# An antibody Fv against the Clostridium Veg protein

The target was the Veg protein from Clostridium, and the binder was an antibody Fv with a heavy and a light chain. All structures and binding outcomes here are predictions, and none has been measured.

Target sequence: MEKNATIASIKKYLEGHIGEKVTLKANGGRKKIFVDSGVLEGVYPSIFVVRLETGAQRTVTYSYSDILTKTVQLYFGG

Starting design: VH: EVKLQESGPSLVKPSQTLSLTCSVTGDSITSDRWSWIRQFPGNRLEYMGFVRAIGEVSYNPSLKSRISITRDTSKNQYYLDLNSVTTEDTAVYYCANTMEGYWGQGTTVTVSS VL: DIELTQSPATLSVTPGNSVSISCRASQSVSNFGLVEQLFWYQQKSHESPRLLIKYASILQSGIPSRFSGSGSGTDFTLSINSVETEDLAVYFCQQGVSEHLTFGGGTKLEIK

A model of the two together, with the target as the first chain:
Amino acid sequence: MEKNATIASIKKYLEGHIGEKVTLKANGGRKKIFVDSGVLEGVYPSIFVVRLETGAQRTVTYSYSDILTKTVQLYFGG
Amino acid sequence: EVKLQESGPSLVKPSQTLSLTCSVTGDSITSDRWSWIRQFPGNRLEYMGFVRAIGEVSYNPSLKSRISITRDTSKNQYYLDLNSVTTEDTAVYYCANTMEGYWGQGTTVTVSS
Amino acid sequence: DIELTQSPATLSVTPGNSVSISCRASQSVSNFGLVEQLFWYQQKSHESPRLLIKYASILQSGIPSRFSGSGSGTDFTLSINSVETEDLAVYFCQQGVSEHLTFGGGTKLEIK
Repeated sequence: MEKNATIASIKKYLEGHIGEKVTLKANGGRKKIFVDSGVLEGVYPSIFVVRLETGAQRTVTYSYSDILTKTVQLYFGG
Repeated sequence: EVKLQESGPSLVKPSQTLSLTCSVTGDSITSDRWSWIRQFPGNRLEYMGFVRAIGEVSYNPSLKSRISITRDTSKNQYYLDLNSVTTEDTAVYYCANTMEGYWGQGTTVTVSS
Repeated sequence: DIELTQSPATLSVTPGNSVSISCRASQSVSNFGLVEQLFWYQQKSHESPRLLIKYASILQSGIPSRFSGSGSGTDFTLSINSVETEDLAVYFCQQGVSEHLTFGGGTKLEIK
């Protein structure tokens, strides 16, 4: 129950930032850290999507639990 | 470089509408969020509201009944209307993109009979 | 609403000494795994605010390294190492967690 309220709060926060420039910091496992720039493209019931500026403008998809666990961190603004 | 410039009247009579324009150069107002912030005598800063990249607005609840923020993407401008002003609305008014750290110079608005 | 309480309200310091300014939030600004939504500004007389620190601890480009930020949750600190005379200003914290963004009341730094 408390996790669901927390996920809803993360989703609501991200909804307010759709279309904004973002720096994405993601833990790739085995102590690897990925840092990319992009745009928060969309926020959906179970996932959110970031369109990256690097790597041929590809998109990446994460769950809100990835924010909660700090597997991915988003820094809005340039 | 990104520049923000406020324009509008410096004196407004009580009960009238305060209307300000922010002109933005060097970035598109359809990216990021663009804010109005005011600073009262005595330094207190008050966040008034913003327009989002997708065009939706969010307002400070204390101002919700009196405030309107709009934009004109073809002119790359966004606007503040504050209705029914009183002397307590006397302040320096800033337009800003706070996440990037861009602020206009500010414009002083005095509300006086 | 998230209230931000700054202390002290006024500091007086001799150049070369170091100072710290506190900002306390009524609710956590790092809730839900989000990065700290806490920002620090400097405002000199007759100027607009200048962004110093983003996300509690990230130094804005072009800001001298004598400025630093720390803290998490509800307790945050702006530190100025070896204060210089041009650091005379009012300093504000600002939170960005809620849709209703708020500022601290400010801390006035005076130079002796």

Residues are numbered sequentially along each chain, without an antibody numbering scheme.

In the starting model, the light chain covered a largely hydrophobic surface. From CDR-L1, light F32 lay against target T6, S9 and I10 on a helix, light L34 against target Y13 and I67, and light V35 against target Q73 and Y75 on a strand. Light Q37 hydrogen-bonded to target Y13. From CDR-L2, light Y55 and I58 met target Y75.

The heavy chain's contacts were more polar. In CDR-H1, heavy D27 and R33 formed salt bridges with target K21 and E20, respectively, while heavy D32 sat near the like charge of target E20. Heavy M99 and E100, in CDR-H3, reached the end of the target chain.

## 1. Heavy M99I

Heavy M99I likely left complex formation unaffected. The methionine in CDR-H3 had rested against target F76, and isoleucine did the same. This contact seemed to accept either a flexible or a branched hydrophobic side chain. The starting design remained the running best.

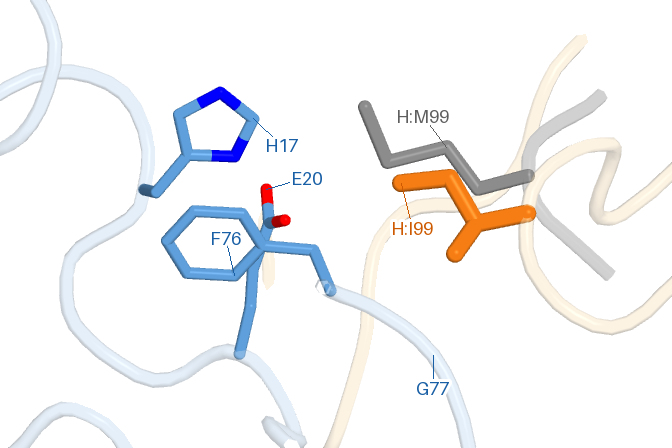
Heavy M99I with target H17, E20, F76 and G77, showing the old side chain in gray, the new one in orange and the target's residues in blue. Only one of the repeated predictions is pictured each time, with dashes for its possible hydrogen bonds; the text follows the consensus of the predictions, so the two can differ.

## 2. Light G33V/G96I

For this binder, light G33V/G96I was predicted to hinder binding. Light G33 in CDR-L1 had only grazed target I67, L68 and K70, and light G96 in CDR-L3 had grazed target Y13. The variant could not be placed reliably on the target, so there were no new contacts to interpret. Either branched side chain might have crowded its surroundings or strained its loop. The pair was dropped.

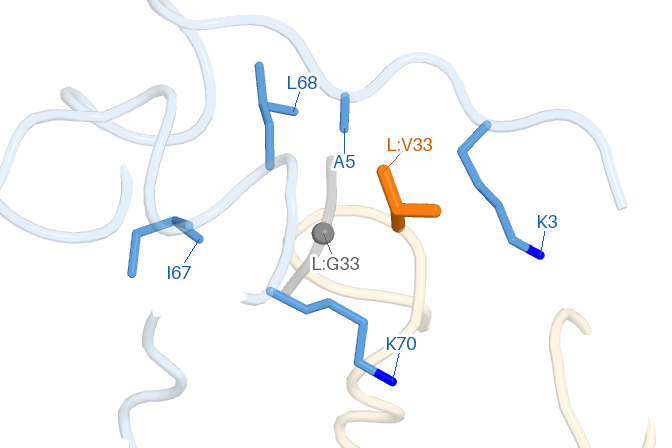
Light G33V with target K3, A5, I67, L68 and K70.

## 3. Light G96I

According to the prediction, light G96I alone made the binder no better or worse at holding the target. Like the glycine, isoleucine only brushed target Y13, although elsewhere heavy I54 came into contact with target I18. The substitution was not kept, but its tolerance pointed to light G33V as the likely problem in the previous variant.

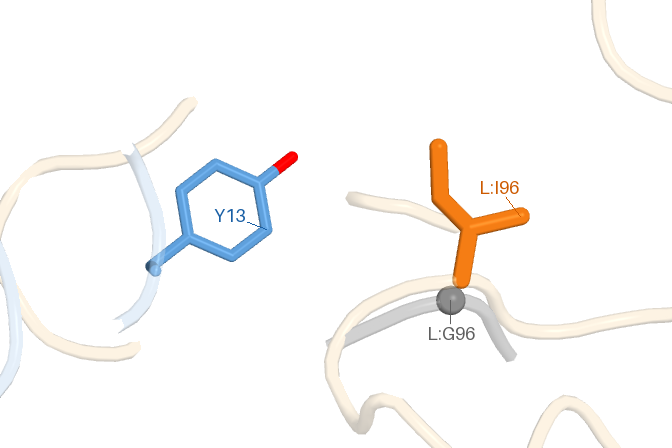
Light G96I with target Y13.

## 4. Light Y55L

Light Y55L likely disfavored complex formation by a wide margin. The CDR-L2 tyrosine had lain against target Y75 and hydrogen-bonded to the backbone of target F76. With leucine, no dependable binding mode emerged. Leucine has neither a flat ring nor a hydroxyl, so hydrophobicity alone was apparently insufficient here. Tyrosine stayed.

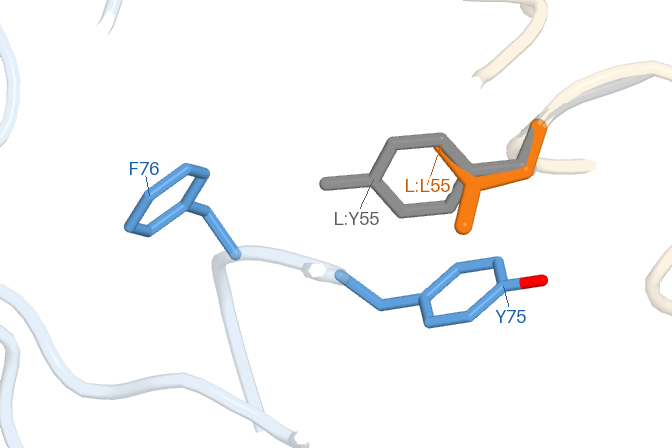
Light Y55L, laid onto the earlier design's pose, with target Y75 and F76.

## 5. Heavy R33G

For this binder, heavy R33G was predicted to hinder binding severely. Besides its salt bridge with target E20, the arginine had hydrogen-bonded to target H17 and to the backbone of target G16. Glycine could supply none of this side-chain chemistry, and the variant's placement became uncertain. The arginine looked like an anchor for the heavy chain, and it was retained.

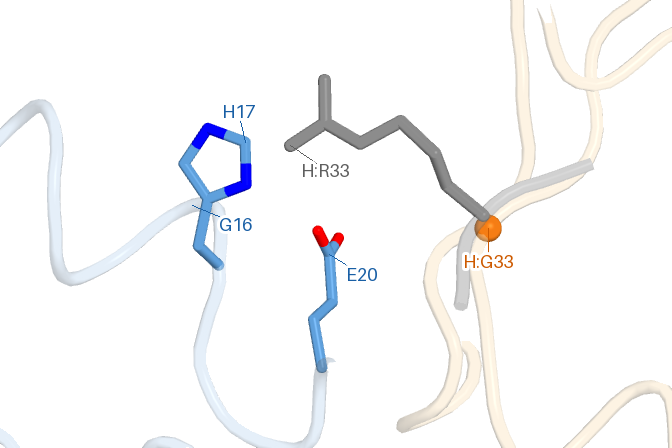
Heavy R33G, laid onto the earlier design's pose, with target G16, H17 and E20.

## 6. Heavy E100S

According to the prediction, heavy E100S made the binder better at holding the target. The CDR-H3 glutamate had leaned on target G77 and hydrogen-bonded to the backbone of target G78. Serine gave up the first contact but kept the hydrogen bond, and heavy I54 settled against target I18.

A small neutral side chain may have made that bond more cheaply than a charged one, which is costly to strip of water. The heavy I54 contact was a weaker explanation, having also appeared with light G96I to no benefit. This variant became the running best.

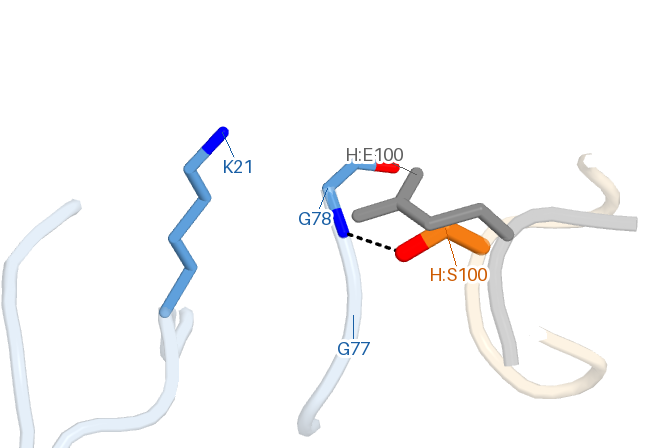
Heavy E100S with target K21, G77 and G78.

## 7. Light F32G/L101P

Light F32G/L101P likely favored complex formation. The phenylalanine had covered target T6, S9 and I10, whereas glycine only skimmed target T6 and L68. Light position 101, in CDR-L3, made no persistent target contact as either leucine or proline. Meanwhile, light L34 gained packing against target I10, and heavy R33 against target H17.

Removing the ring may have let the neighboring residues seat more closely, and proline may have stiffened CDR-L3. Because the substitutions came together, neither could be given the credit. Both entered the running best.

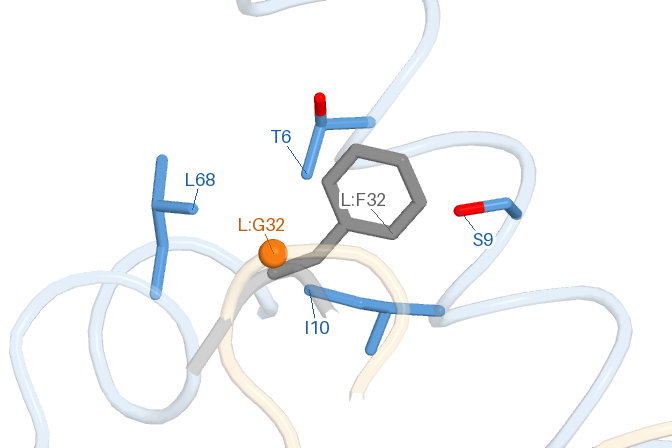
Light F32G with target T6, S9, I10 and L68.

## 8. Heavy R33G

For the updated binder, heavy R33G was again predicted to hinder binding severely. The arginine now packed against target H17 and E20 while keeping its hydrogen bonds and salt bridge. Without it, the model again found no trustworthy arrangement, so the gains elsewhere had apparently not made it dispensable. The running best was unchanged.

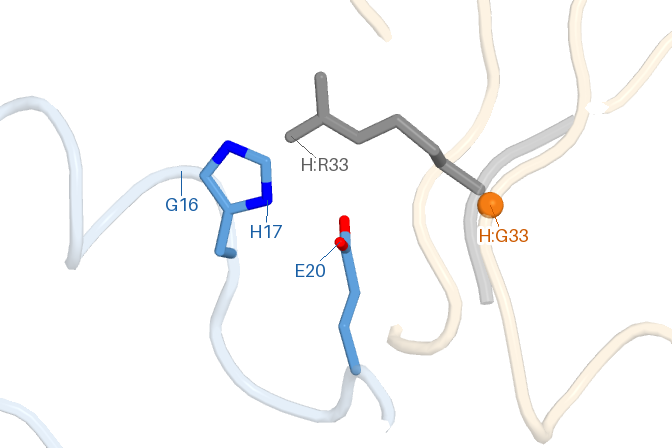
Heavy R33G, laid onto the earlier design's pose, with target G16, H17 and E20.

## 9. Light N31L

According to the prediction, light N31L made the binder no better or worse at holding the target. The CDR-L1 asparagine had touched target S9, and leucine extended that contact to target I10. The extra hydrophobic contact brought no clear return, perhaps because light L34 already reached that isoleucine. Asparagine was kept.

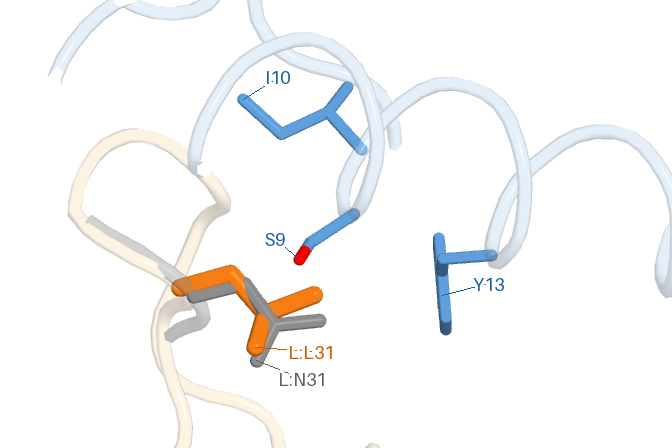
Light N31L with target S9, I10 and Y13.

## 10. Light G32Y

Light G32Y likely disfavored complex formation. Where glycine had hardly met the target, tyrosine covered target T6, S9 and I10, much as the original phenylalanine had. In exchange, light L34 lost its packing against target I10, and heavy R33 its packing against target H17.

These were the very contacts gained in variant 7. An aromatic ring here therefore seemed to make its own contacts at the expense of a better overall fit. Glycine stayed.

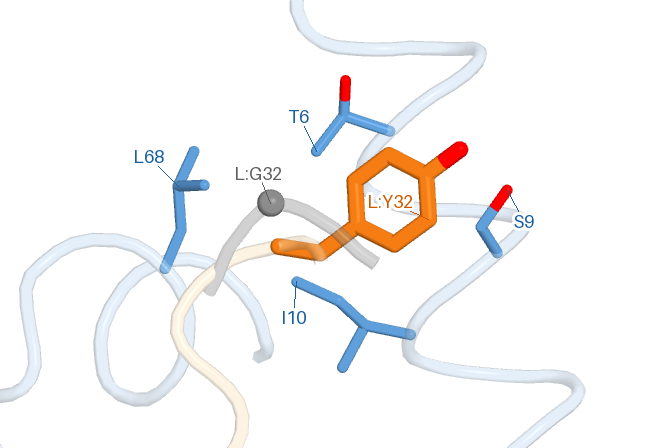
Light G32Y with target T6, S9, I10 and L68.

## 11. Light G33S/Y55F

For this binder, light G33S/Y55F was predicted to hinder binding greatly. Phenylalanine still met target Y75 but, lacking the hydroxyl, lost the hydrogen bond to the target F76 backbone. Serine pressed against target Y13, whereas glycine had lightly touched target I10, I67, L68 and K70. Light L34 moved from target I10 and Y13 to target L68, and heavy R33 stopped packing against target H17.

The missing hydrogen bond and the rearranged CDR-L1 were both plausible causes, and their shares could not be separated. Neither substitution was kept.

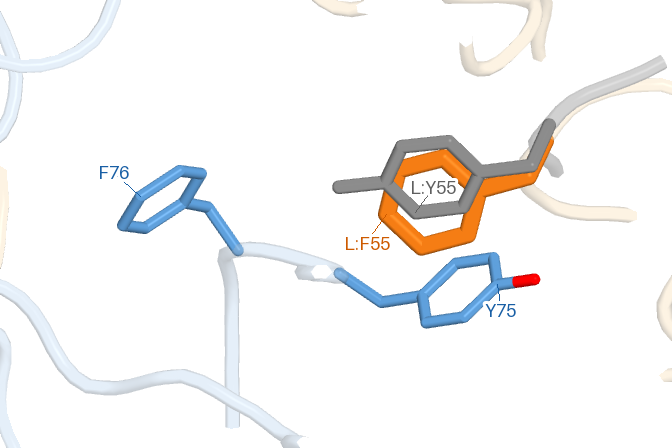
Light Y55F with target Y75 and F76.

## 12. Heavy R33Q with light G33S

According to the prediction, heavy R33Q/light G33S made the binder much worse at holding the target. Glutamine, shorter and uncharged, scarcely reached target H17 and E20, and the arginine's hydrogen bonds and salt bridge were gone. The serine again took up target Y13, while light L34 again lost target I10 and Y13.

That repetition suggested that even a small side chain at light position 33 displaced the neighboring leucine, though either substitution could have driven the outcome. The running best stood.

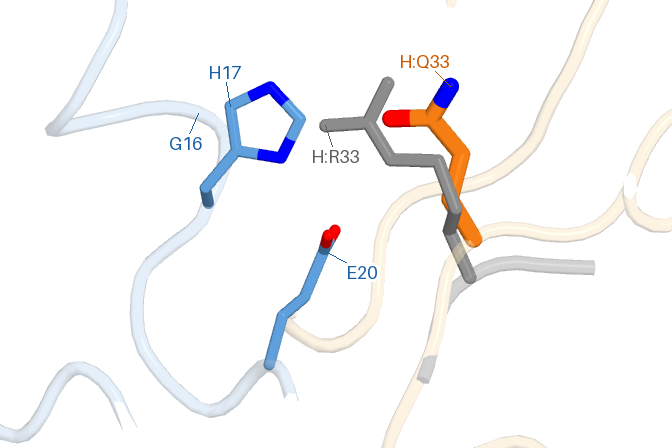
Heavy R33Q with target G16, H17 and E20.

## 13. Heavy R52T with light G33W

Heavy R52T/light G33W likely disfavored complex formation strongly. The CDR-H2 arginine had rested on target G16, while threonine only grazed target G19 and E20. Tryptophan made the packing that glycine had lacked, against target I10, Y13 and I67, but the binder shifted on the target. Heavy M99 picked up target G77, while packing was lost between heavy R33 and target H17, light L34 and target I10, and light V35 and target Q73.

The indole may have acted as a wedge, although the loss of heavy R52 could also have contributed. The pair was discarded.

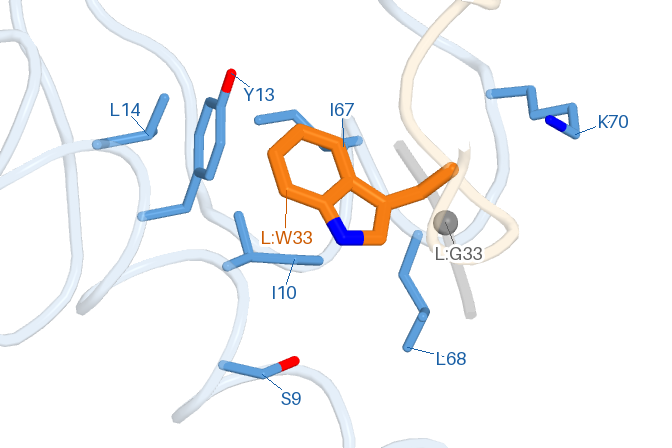
Light G33W with target S9, I10, Y13, L14, I67, L68 and K70.

## 14. Light G96S

For this binder, light G96S was predicted to help binding. Serine, like glycine, made only glancing contact with target Y13, and elsewhere heavy M99 lost its packing against target F76. These contacts did not explain the gain. A small polar residue may have steadied CDR-L3 in a way that the bulkier isoleucine had not. This variant became the running best.

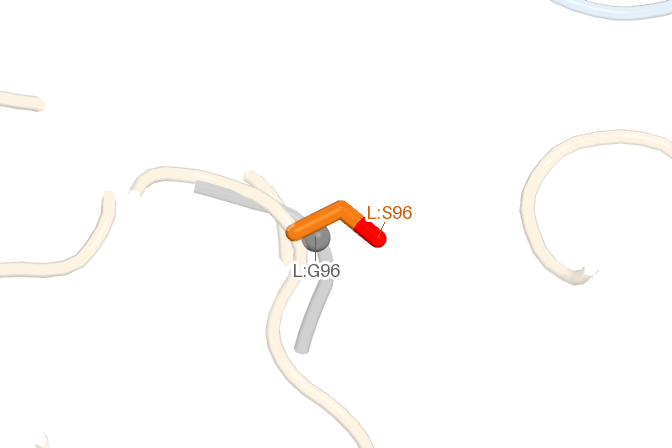
Light G96S, with no target residue close enough to be drawn.

## 15. Light N31L

According to the prediction, light N31L again made the binder no better or worse at holding the target. The asparagine now hydrogen-bonded to the backbone of target S9 as well as packing against that residue. Leucine traded the bond for contact with target I10, apparently an even exchange. Asparagine remained.

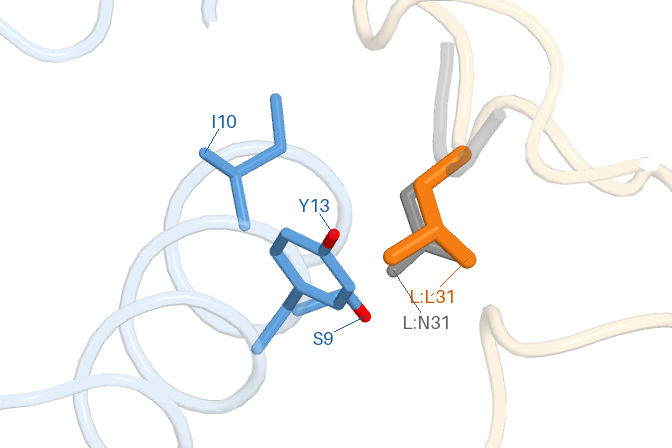
Light N31L with target S9, I10 and Y13.

## 16. Light E99D

Light E99D likely left complex formation unaffected. The CDR-L3 glutamate had lain against target K12, which the shorter aspartate hardly reached. Either that packing mattered little or the retained negative charge was enough near the lysine. The substitution was not adopted.

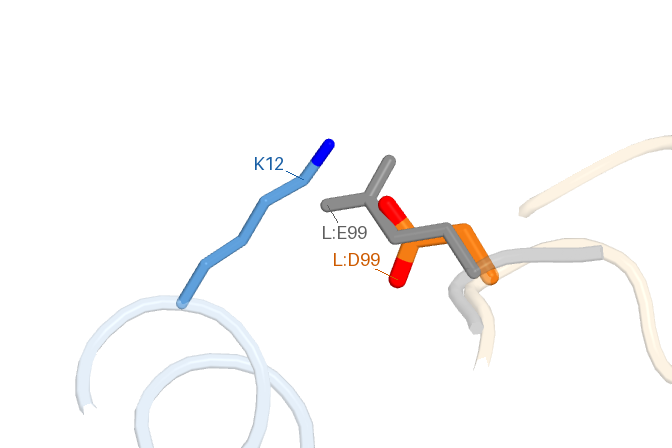
Light E99D with target K12.

## The final design

The best design overall was variant 14, carrying heavy E100S and light F32G/G96S/L101P. Its modelled interface was confident, and it was predicted to bind far better than the starting design.

Final design: VH: EVKLQESGPSLVKPSQTLSLTCSVTGDSITSDRWSWIRQFPGNRLEYMGFVRAIGEVSYNPSLKSRISITRDTSKNQYYLDLNSVTTEDTAVYYCANTMSGYWGQGTTVTVSS VL: DIELTQSPATLSVTPGNSVSISCRASQSVSNGGLVEQLFWYQQKSHESPRLLIKYASILQSGIPSRFSGSGSGTDFTLSINSVETEDLAVYFCQQSVSEHPTFGGGTKLEIK

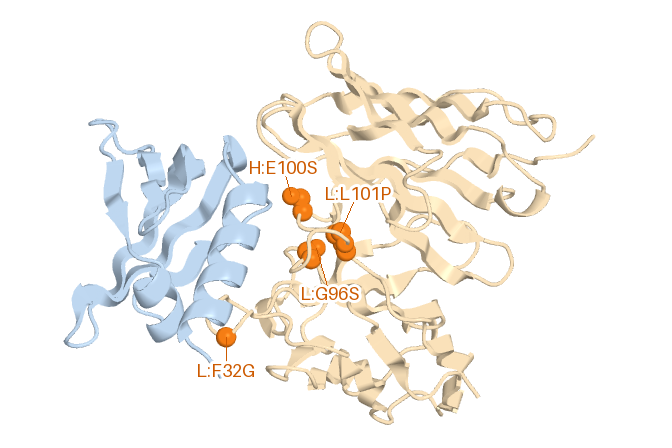
The whole final complex, with the target in pale blue, the binder in pale orange and the side chains that differ from the start as orange spheres.

## What this target wants from a binder

The predictions favored two anchors. One was an arginine at heavy position 33, with the reach and charge to engage target G16, H17 and E20. The other was a tyrosine at light position 55, offering a ring to target Y75 and a hydroxyl to the target F76 backbone. Every variant that replaced either fared far worse.

Between these anchors, the favored model placed aliphatic light L34 on target I10 and Y13, and light V35 and I58 on target Y75, with light Q37 hydrogen-bonding to target Y13. These residues were never substituted, so their importance remained an inference.

The predictions also favored small residues nearby: serine at heavy 100 and light 96, and glycine at light 32 and 33. In the final model, the backbones of light G33 and L34 hydrogen-bonded to target K70, consistent with a loop that needed to lie close. Heavy 99 and light 31 and 99 tolerated the alternatives tried. The thing to avoid was added bulk at light 32 and probably 33, where new side-chain contacts repeatedly came at the expense of light L34's fit.